# Designing a minibinder for SsgA

The target is the sporulation and cell division protein SsgA from Streptomycetaceae.

Target sequence: MNGDRARRPVPDDVPVLRLVLKRVLEGCLRRPVRAEFRFDRDSPMVVSVALAPTRGPSVTWRIGRGLLYQGLFEESGEGRVQVWPALGREGGTAMLRLESRESSALLEVPVPPLAGWLEDTYAALPAEAELDALDWDGFVAGVLGGRRPTGEC

Starting binder: SKELYKEYKEQFHYWATKLISAIKELAEENEERKEEAGELLDKLTDRKDATMEEVIEKANKGESAESIKLFVIQQLSNMFQLVEDFAYEDQ

Backbone model:
Amino acid sequence: MNGDRARRPVPDDVPVLRLVLKRVLEGCLRRPVRAEFRFDRDSPMVVSVALAPTRGPSVTWRIGRGLLYQGLFEESGEGRVQVWPALGREGGTAMLRLESRESSALLEVPVPPLAGWLEDTYAALPAEAELDALDWDGFVAGVLGGRRPTGEC
Amino acid sequence: SKELYKEYKEQFHYWATKLISAIKELAEENEERKEEAGELLDKLTDRKDATMEEVIEKANKGESAESIKLFVIQQLSNMFQLVEDFAYEDQ
């Protein structure tokens, strides 16, 4: 039974987007960071962004799908994730700021491939259907527990 | 039609209120994070109220129901991100 459910990849799933981003450092230095963007129909409000720097551990961020898409065209985000179009880039580059208690990162993101990919996710699961697809019990449990659903202690 | 935007406004209000209620429950039950949860609750409430006002302004300016729908969904996504940031602060 190989249905359209999210148990394993099916034709209506959006493929993983792989990009090389640029982490902006002091003195206008930029280092490459590999990024993988994933969309899971069971968590439709967010996109998983796995970041793998040349050195150091990979980290994964859960970023609001609408927040990320909006940020490609105008400022978005009020918390630890902020996205905005880069000045002087005419919409070809956006900035992604990720802040944690231990560190922050400022990344340059190419808009055309990411916007197209996000539009593919909206074609697969339209924004107005997100709330019907959301696993509410899982979401609330995560918030009340203050931990990820897996690997907690 | 013009009445479609009201449906999007009502959907936004429903989900935003539900999200705020979840955080209120957390604030009552979790002494260690009570102050942090209260700050999040203030942000969520402010965003909800501002969004409700802006939807009405957008409708009065003649913006399309589709444009208002996208605005509402983006505001919900922003609110969900604030909650995700709170829930998974150790990322």

All structures and outcomes here are computed predictions, untested by experiment.

## Ser21Asp/Tyr88His

Could Ser21Asp/Tyr88His cost the binder some grip? No, the predicted grip stays about the same. Binder position 21, in helix 1, makes no lasting contact either way. In helix 3, Tyr88 rests against target Arg147, whereas histidine only grazes target Thr60, and the pose shifts. The starting design remains the incumbent, the best so far.

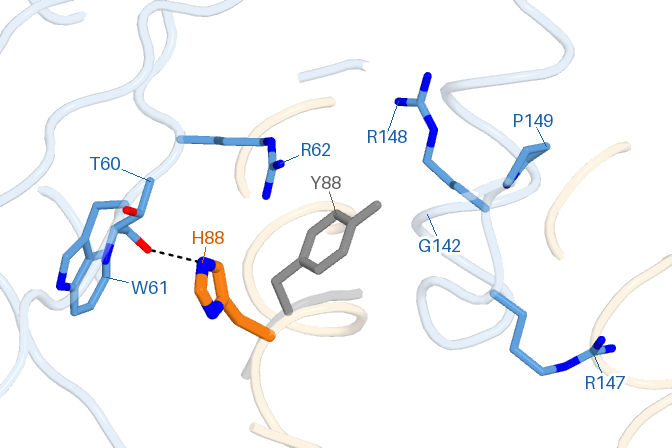
Tyr88His near target Thr60 and Arg147, with the old side chain gray, the new one orange and target residues blue. In every panel, a dashed line is a polar contact in that particular model; the text goes by what most predictions agree on, which may be fewer bonds.

## Trp15Ser/Gln74Lys

Assume Trp15Ser/Gln74Lys is introduced: is binding predicted to drop? No, it stays roughly level. In binder helix 1, serine keeps tryptophan's contact with target Trp136 but loses Leu131. In helix 3, lysine retains little of glutamine's contact with target Gln70. Neither original side chain seems essential here, though both stay.

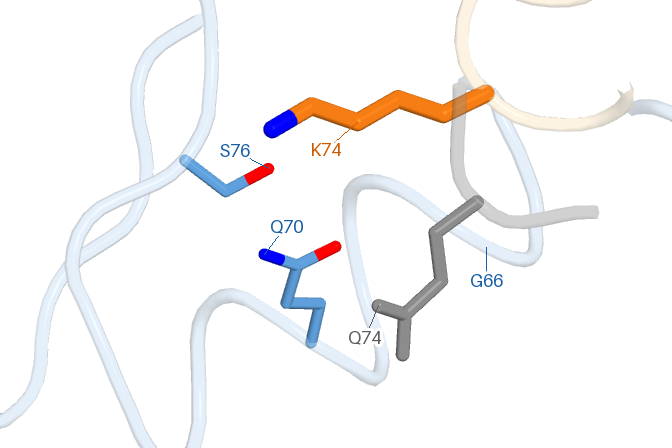
Gln74Lys with target Gly66, Gln70 and Ser76.

## Ala22Leu/Phe80Met

How would binding shift with Ala22Leu/Phe80Met? It is predicted to strengthen. In binder helix 1, Ala22 hardly reaches target Leu144, while the longer leucine settles against target Trp136. In helix 3, flexible methionine keeps phenylalanine's contacts with target Met45, Leu134 and Phe139. Both suit these nonpolar surfaces, and either may contribute. This variant becomes the incumbent.

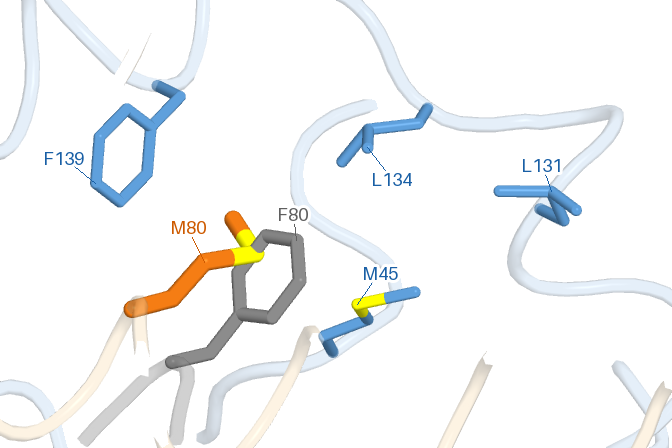
Phe80Met among target Met45, Leu131, Leu134 and Phe139.

## Asn78Arg

What's the verdict on Asn78Arg? Favorable: stronger predicted binding. From binder helix 3, asparagine only brushes target Glu78. Arginine lies along that glutamate and hydrogen-bonds to target Gln70 and Ser76. Its length and positive charge probably suit this polar, acidic patch. Arg78 joins the incumbent.

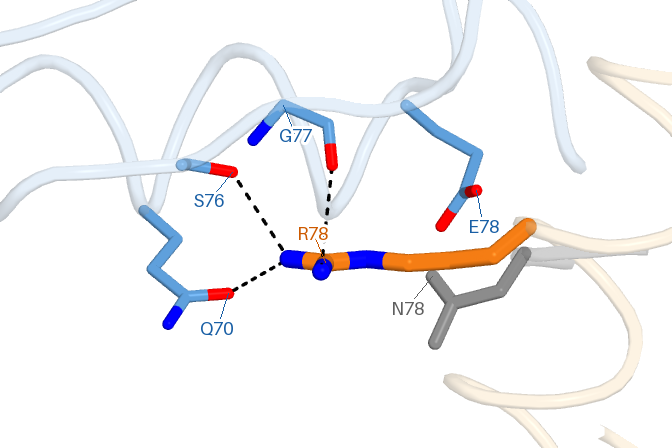
Asn78Arg with target Gln70, Ser76, Gly77 and Glu78.

## Glu25Gln/Ile73Val

Does predicted binding rise after Glu25Gln/Ile73Val? No, it falls. In binder helix 1, Gln25 sits closer against target Leu144 than glutamate does. In helix 3, however, Ile73 spans target Glu128, Glu130 and Leu131, while valine keeps only Glu130. The shorter side chain may underfill this site. The incumbent stands.

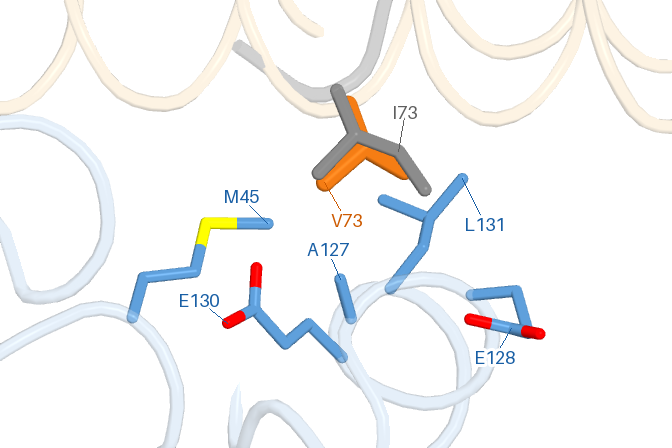
Ile73Val near target Glu128, Glu130 and Leu131.

## Arg33Asp/Asp85Asn

Might Arg33Asp/Asp85Asn loosen the binder's hold? No, the modelled hold is much as before. Binder loop residue Arg33 has no stable partner, while aspartate forms salt bridges with target Arg101 and Arg147. In helix 3, Asn85 still touches target Arg80 but loses aspartate's hydrogen bond to its backbone. Gain and loss may cancel, and neither replacement is kept.

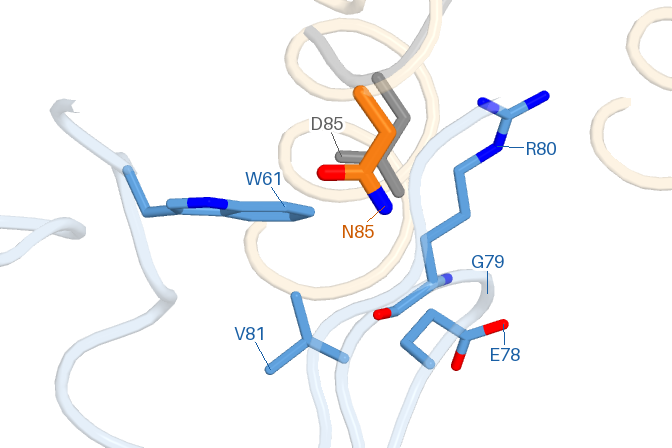
Asp85Asn near target Glu78, Gly79 and Arg80.

## Asp85Asn/Tyr88His

Suppose the binder carries Asp85Asn/Tyr88His: is binding predicted to drop? No, it is predicted to rise. At binder position 85, the hydrogen bond moves from the backbone of target Arg80 to that of Glu78. Tyr88, by now bonded to the backbone of target Gly142 and Val143, gives way to a histidine against target Trp61.

Each replacement has already appeared in a neutral variant, so the benefit may depend on their pairing or on the changed background. Both enter the incumbent.

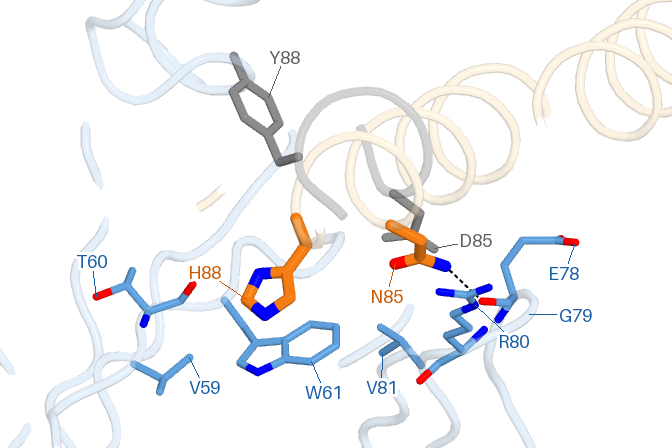
Asp85Asn/Tyr88His with target Thr60, Trp61, Glu78 and Arg80.

## Trp15Glu/Ile73Gly

What would Trp15Glu/Ile73Gly do to binding? It is predicted to weaken it. The binder's Trp15 covers target Leu134, Asp135 and Trp136, but glutamate keeps only Trp136. Gly73 gives up isoleucine's contacts, scarcely meets target Met45 and may destabilize helix 3. Since a variant with serine at 15 held level, glycine is a reasonable suspect, although a new charge near target Asp135 could also hurt. The incumbent stays.

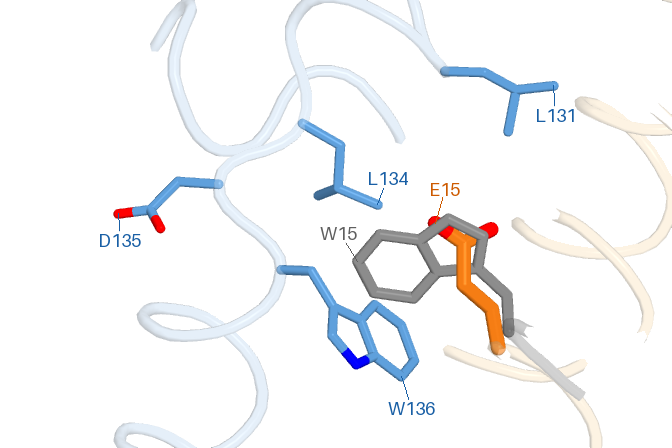
Trp15Glu with target Leu131, Leu134, Asp135 and Trp136.

## Glu36Arg/Glu89Ile

How does Glu36Arg/Glu89Ile fare? Unfavorably: predicted binding is weaker. Glu36, in binder helix 2, forms salt bridges with target Arg80 and Arg101, whereas arginine puts a like charge beside Arg101. In helix 3, Ile89 touches both target arginines but loses glutamate's salt bridge to Arg80. This basic patch seems to prefer acidic partners, and both glutamates stay.

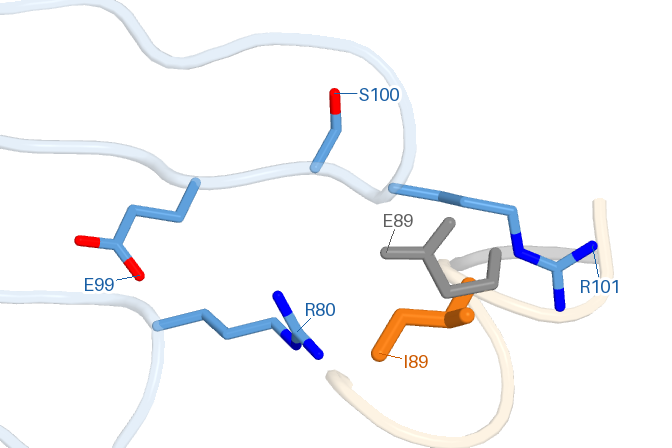
Glu89Ile with target Arg80, Ser100 and Arg101.

## Leu22Asn

Does Leu22Asn raise predicted binding? No, it falls sharply. The binder's leucine lies against target Trp136, while asparagine meets Val140 instead. Contacts elsewhere also vanish, including the salt bridge from binder Lys69 to target Asp132. A polar amide probably fits this greasy surface poorly and unsettles the helices. Leu22 is retained.

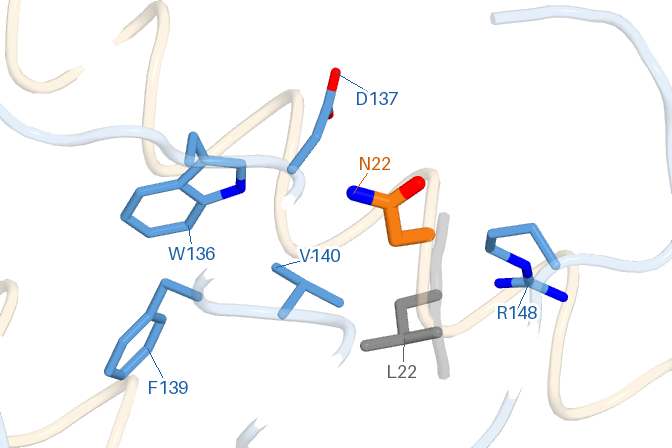
Leu22Asn near target Trp136, Phe139 and Val140.

## Lys18Thr/Leu82Ile

Could Lys18Thr/Leu82Ile cost some grip? Yes, the predicted grip loosens. Binder position 18 still touches target Trp136, and 82 still touches target Glu78, so these contacts do not explain the decline. Both new residues branch close to the backbone, which helices tend to disfavor, and binder Trp15 slips off target Leu134 and Asp135. The incumbent is unchanged.

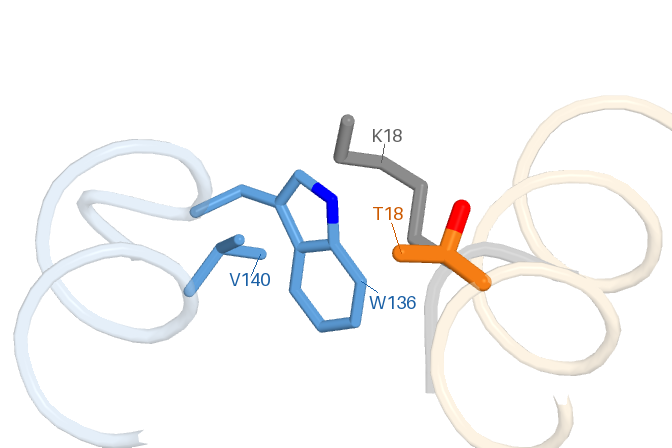
Lys18Thr with target Trp136 and Val140.

## Glu29Gln

If Glu29Gln is introduced, is binding predicted to drop? No, it stays about level. Glu29, in binder helix 1, only skims target Pro149, and glutamine has no persistent contact. The charge seems to matter little at this fringe position. The replacement is not adopted.

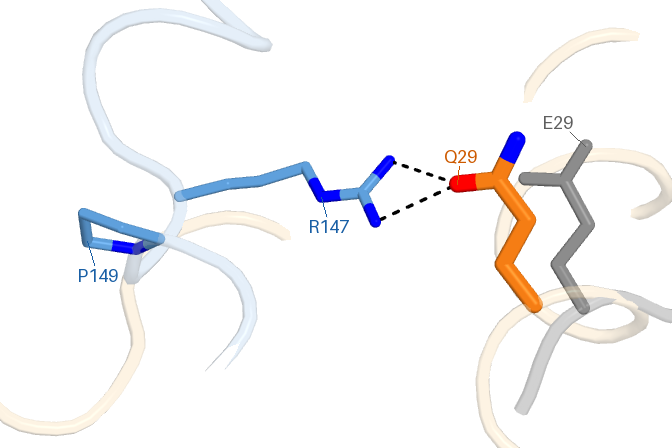
Glu29Gln with target Arg147 and Pro149.

## Glu29Gln/Leu40Val

How would binding respond to Glu29Gln/Leu40Val? It is predicted to strengthen. Gln29 again loses the faint contact with target Pro149, and binder position 40, in helix 2, makes no steady contact as leucine or valine. Because Glu29Gln alone is neutral, the gain points to Val40, alone or together with Gln29. Contacts do not explain it, though packing within the binder might. This variant becomes the incumbent.

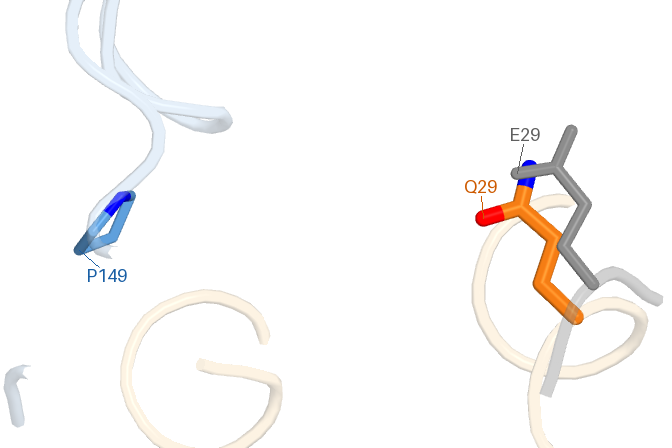
Glu29Gln beside target Pro149.

## Arg33Asp/Ile73Val

What's the verdict on Arg33Asp/Ile73Val? Unfavorable: weaker predicted binding. Binder Asp33 exchanges a like-charge encounter with target Arg101 for a salt bridge to Arg147. Val73 reaches target Met45 and keeps Glu130 but loses Glu128 and Leu131. Binder Glu89 also loses its salt bridge to target Arg80. Every variant that shortens Ile73 declines, suggesting that its bulk matters, although none changes it alone. The incumbent stands.

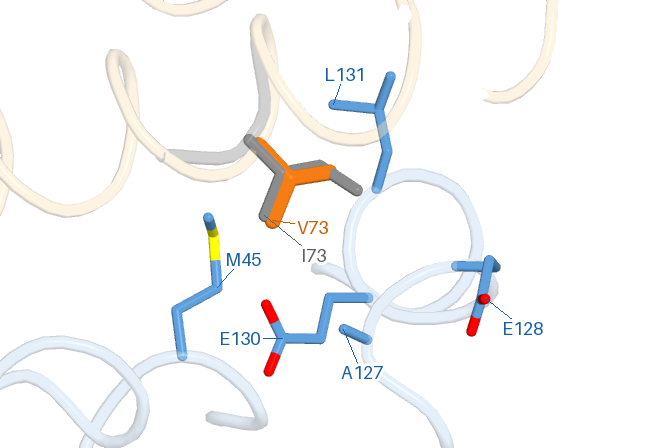
Ile73Val with target Met45, Glu128, Glu130 and Leu131.

## Gln11Lys/Gln81Tyr

Does predicted binding rise with Gln11Lys/Gln81Tyr? No, it drops steeply. In binder helix 1, lysine loses most of glutamine's contact with target Leu131. In helix 3, Gln81 hydrogen-bonds to the backbone of target Arg62 and Gly64 while nestling against Leu67, Glu78 and Val81. Tyrosine makes only glancing contacts. Losing the snug amide is the likelier cause, though the pair is not separated. Both glutamines stay.

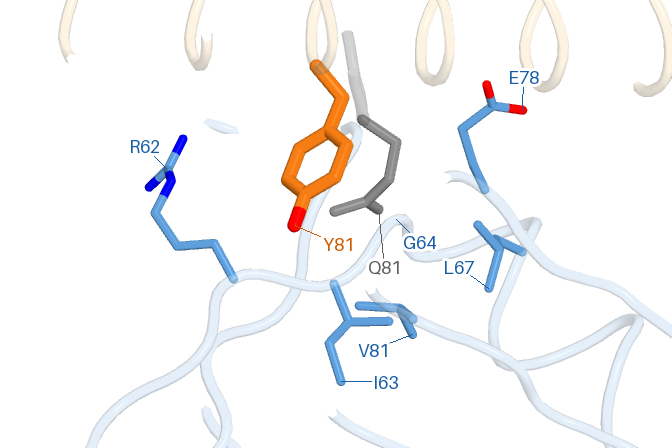
Gln81Tyr with target Arg62, Gly64, Leu67, Glu78 and Val81.

## Leu26Val/Glu84Ile

Would Leu26Val/Glu84Ile relax the binder's grip? Yes, the computed grip loosens. Position 26, in binder helix 1, just brushes target Leu144 either way. In helix 3, Ile84 keeps contact with target Arg62 and Val143 and adds Phe139, but forfeits glutamate's salt bridge to Arg62. The extra nonpolar contact may not repay that loss. Neither replacement is kept.

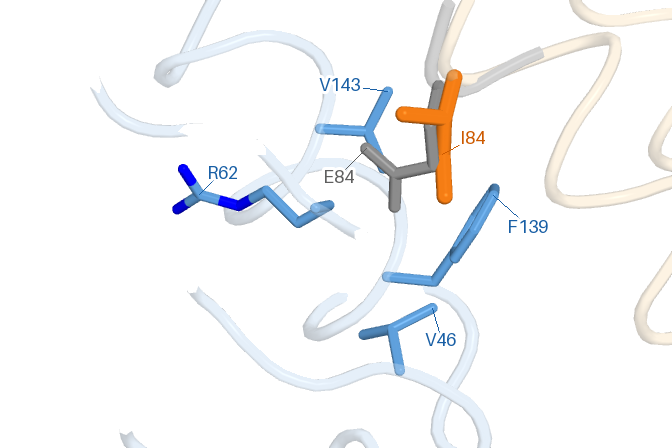
Glu84Ile with target Arg62, Phe139 and Val143.

## Leu76Val/His88Asn

Assume Leu76Val/His88Asn is introduced: is binding predicted to drop? Yes, by a large margin. In binder helix 3, Val76 keeps leucine's contact with target Met45 and adds Leu131. His88 now hydrogen-bonds to the backbone of target Thr60 and leans on Trp61, but asparagine hardly reaches either. Losing the ring may be costly, and valine may also strain the helix. The incumbent stays.

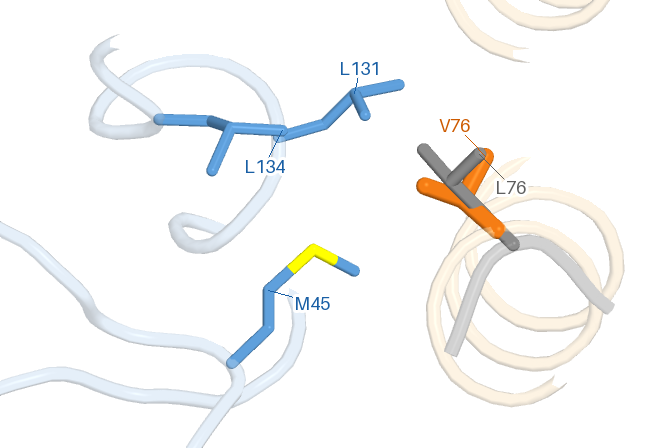
Leu76Val with target Met45, Leu131 and Leu134.

## The resulting design

The best design carries Ala22Leu/Glu29Gln/Leu40Val/Asn78Arg/Phe80Met/Asp85Asn/Tyr88His. It is predicted to bind far better than the starting design, with a confidently modelled interface.

Final binder: SKELYKEYKEQFHYWATKLISLIKELAEQNEERKEEAGEVLDKLTDRKDATMEEVIEKANKGESAESIKLFVIQQLSRMMQLVENFAHEDQ

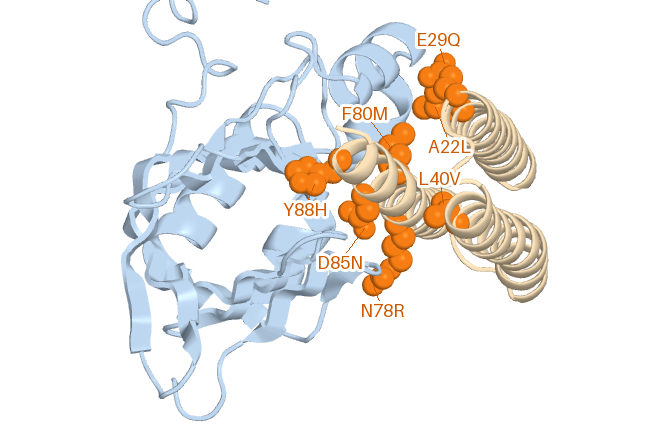
The final complex, with the target pale blue, the binder pale orange and side chains that differ from the start as orange spheres.

## What SsgA wants from a binder

The predictions favor an interface carried by binder helix 3, with support from helix 1. Nonpolar side chains suit the target's surface around Met45, Leu131, Leu134, Trp136 and Phe139: leucine at binder position 22, isoleucine at 73 and methionine at 80. The evidence is most direct at 22.

Along the target's strands, they favor well-placed polar groups: binder Arg78 beside target Glu78, binder Gln81 and Asn85 bonding to the target backbone, and binder His88 against target Trp61. Binder glutamates at 36, 84 and 89 complement target Arg101, Arg62 and Arg80, respectively. Position 40 deserves attention too, with valine favored despite making no steady contact.

The predictions argue most clearly against asparagine at binder position 22. From paired replacements, they also caution against shortening Ile73, putting a bulky ring at 81, swapping His88 for asparagine, removing those glutamates, or introducing valine, isoleucine or threonine at helical positions 18, 26, 76 and 82.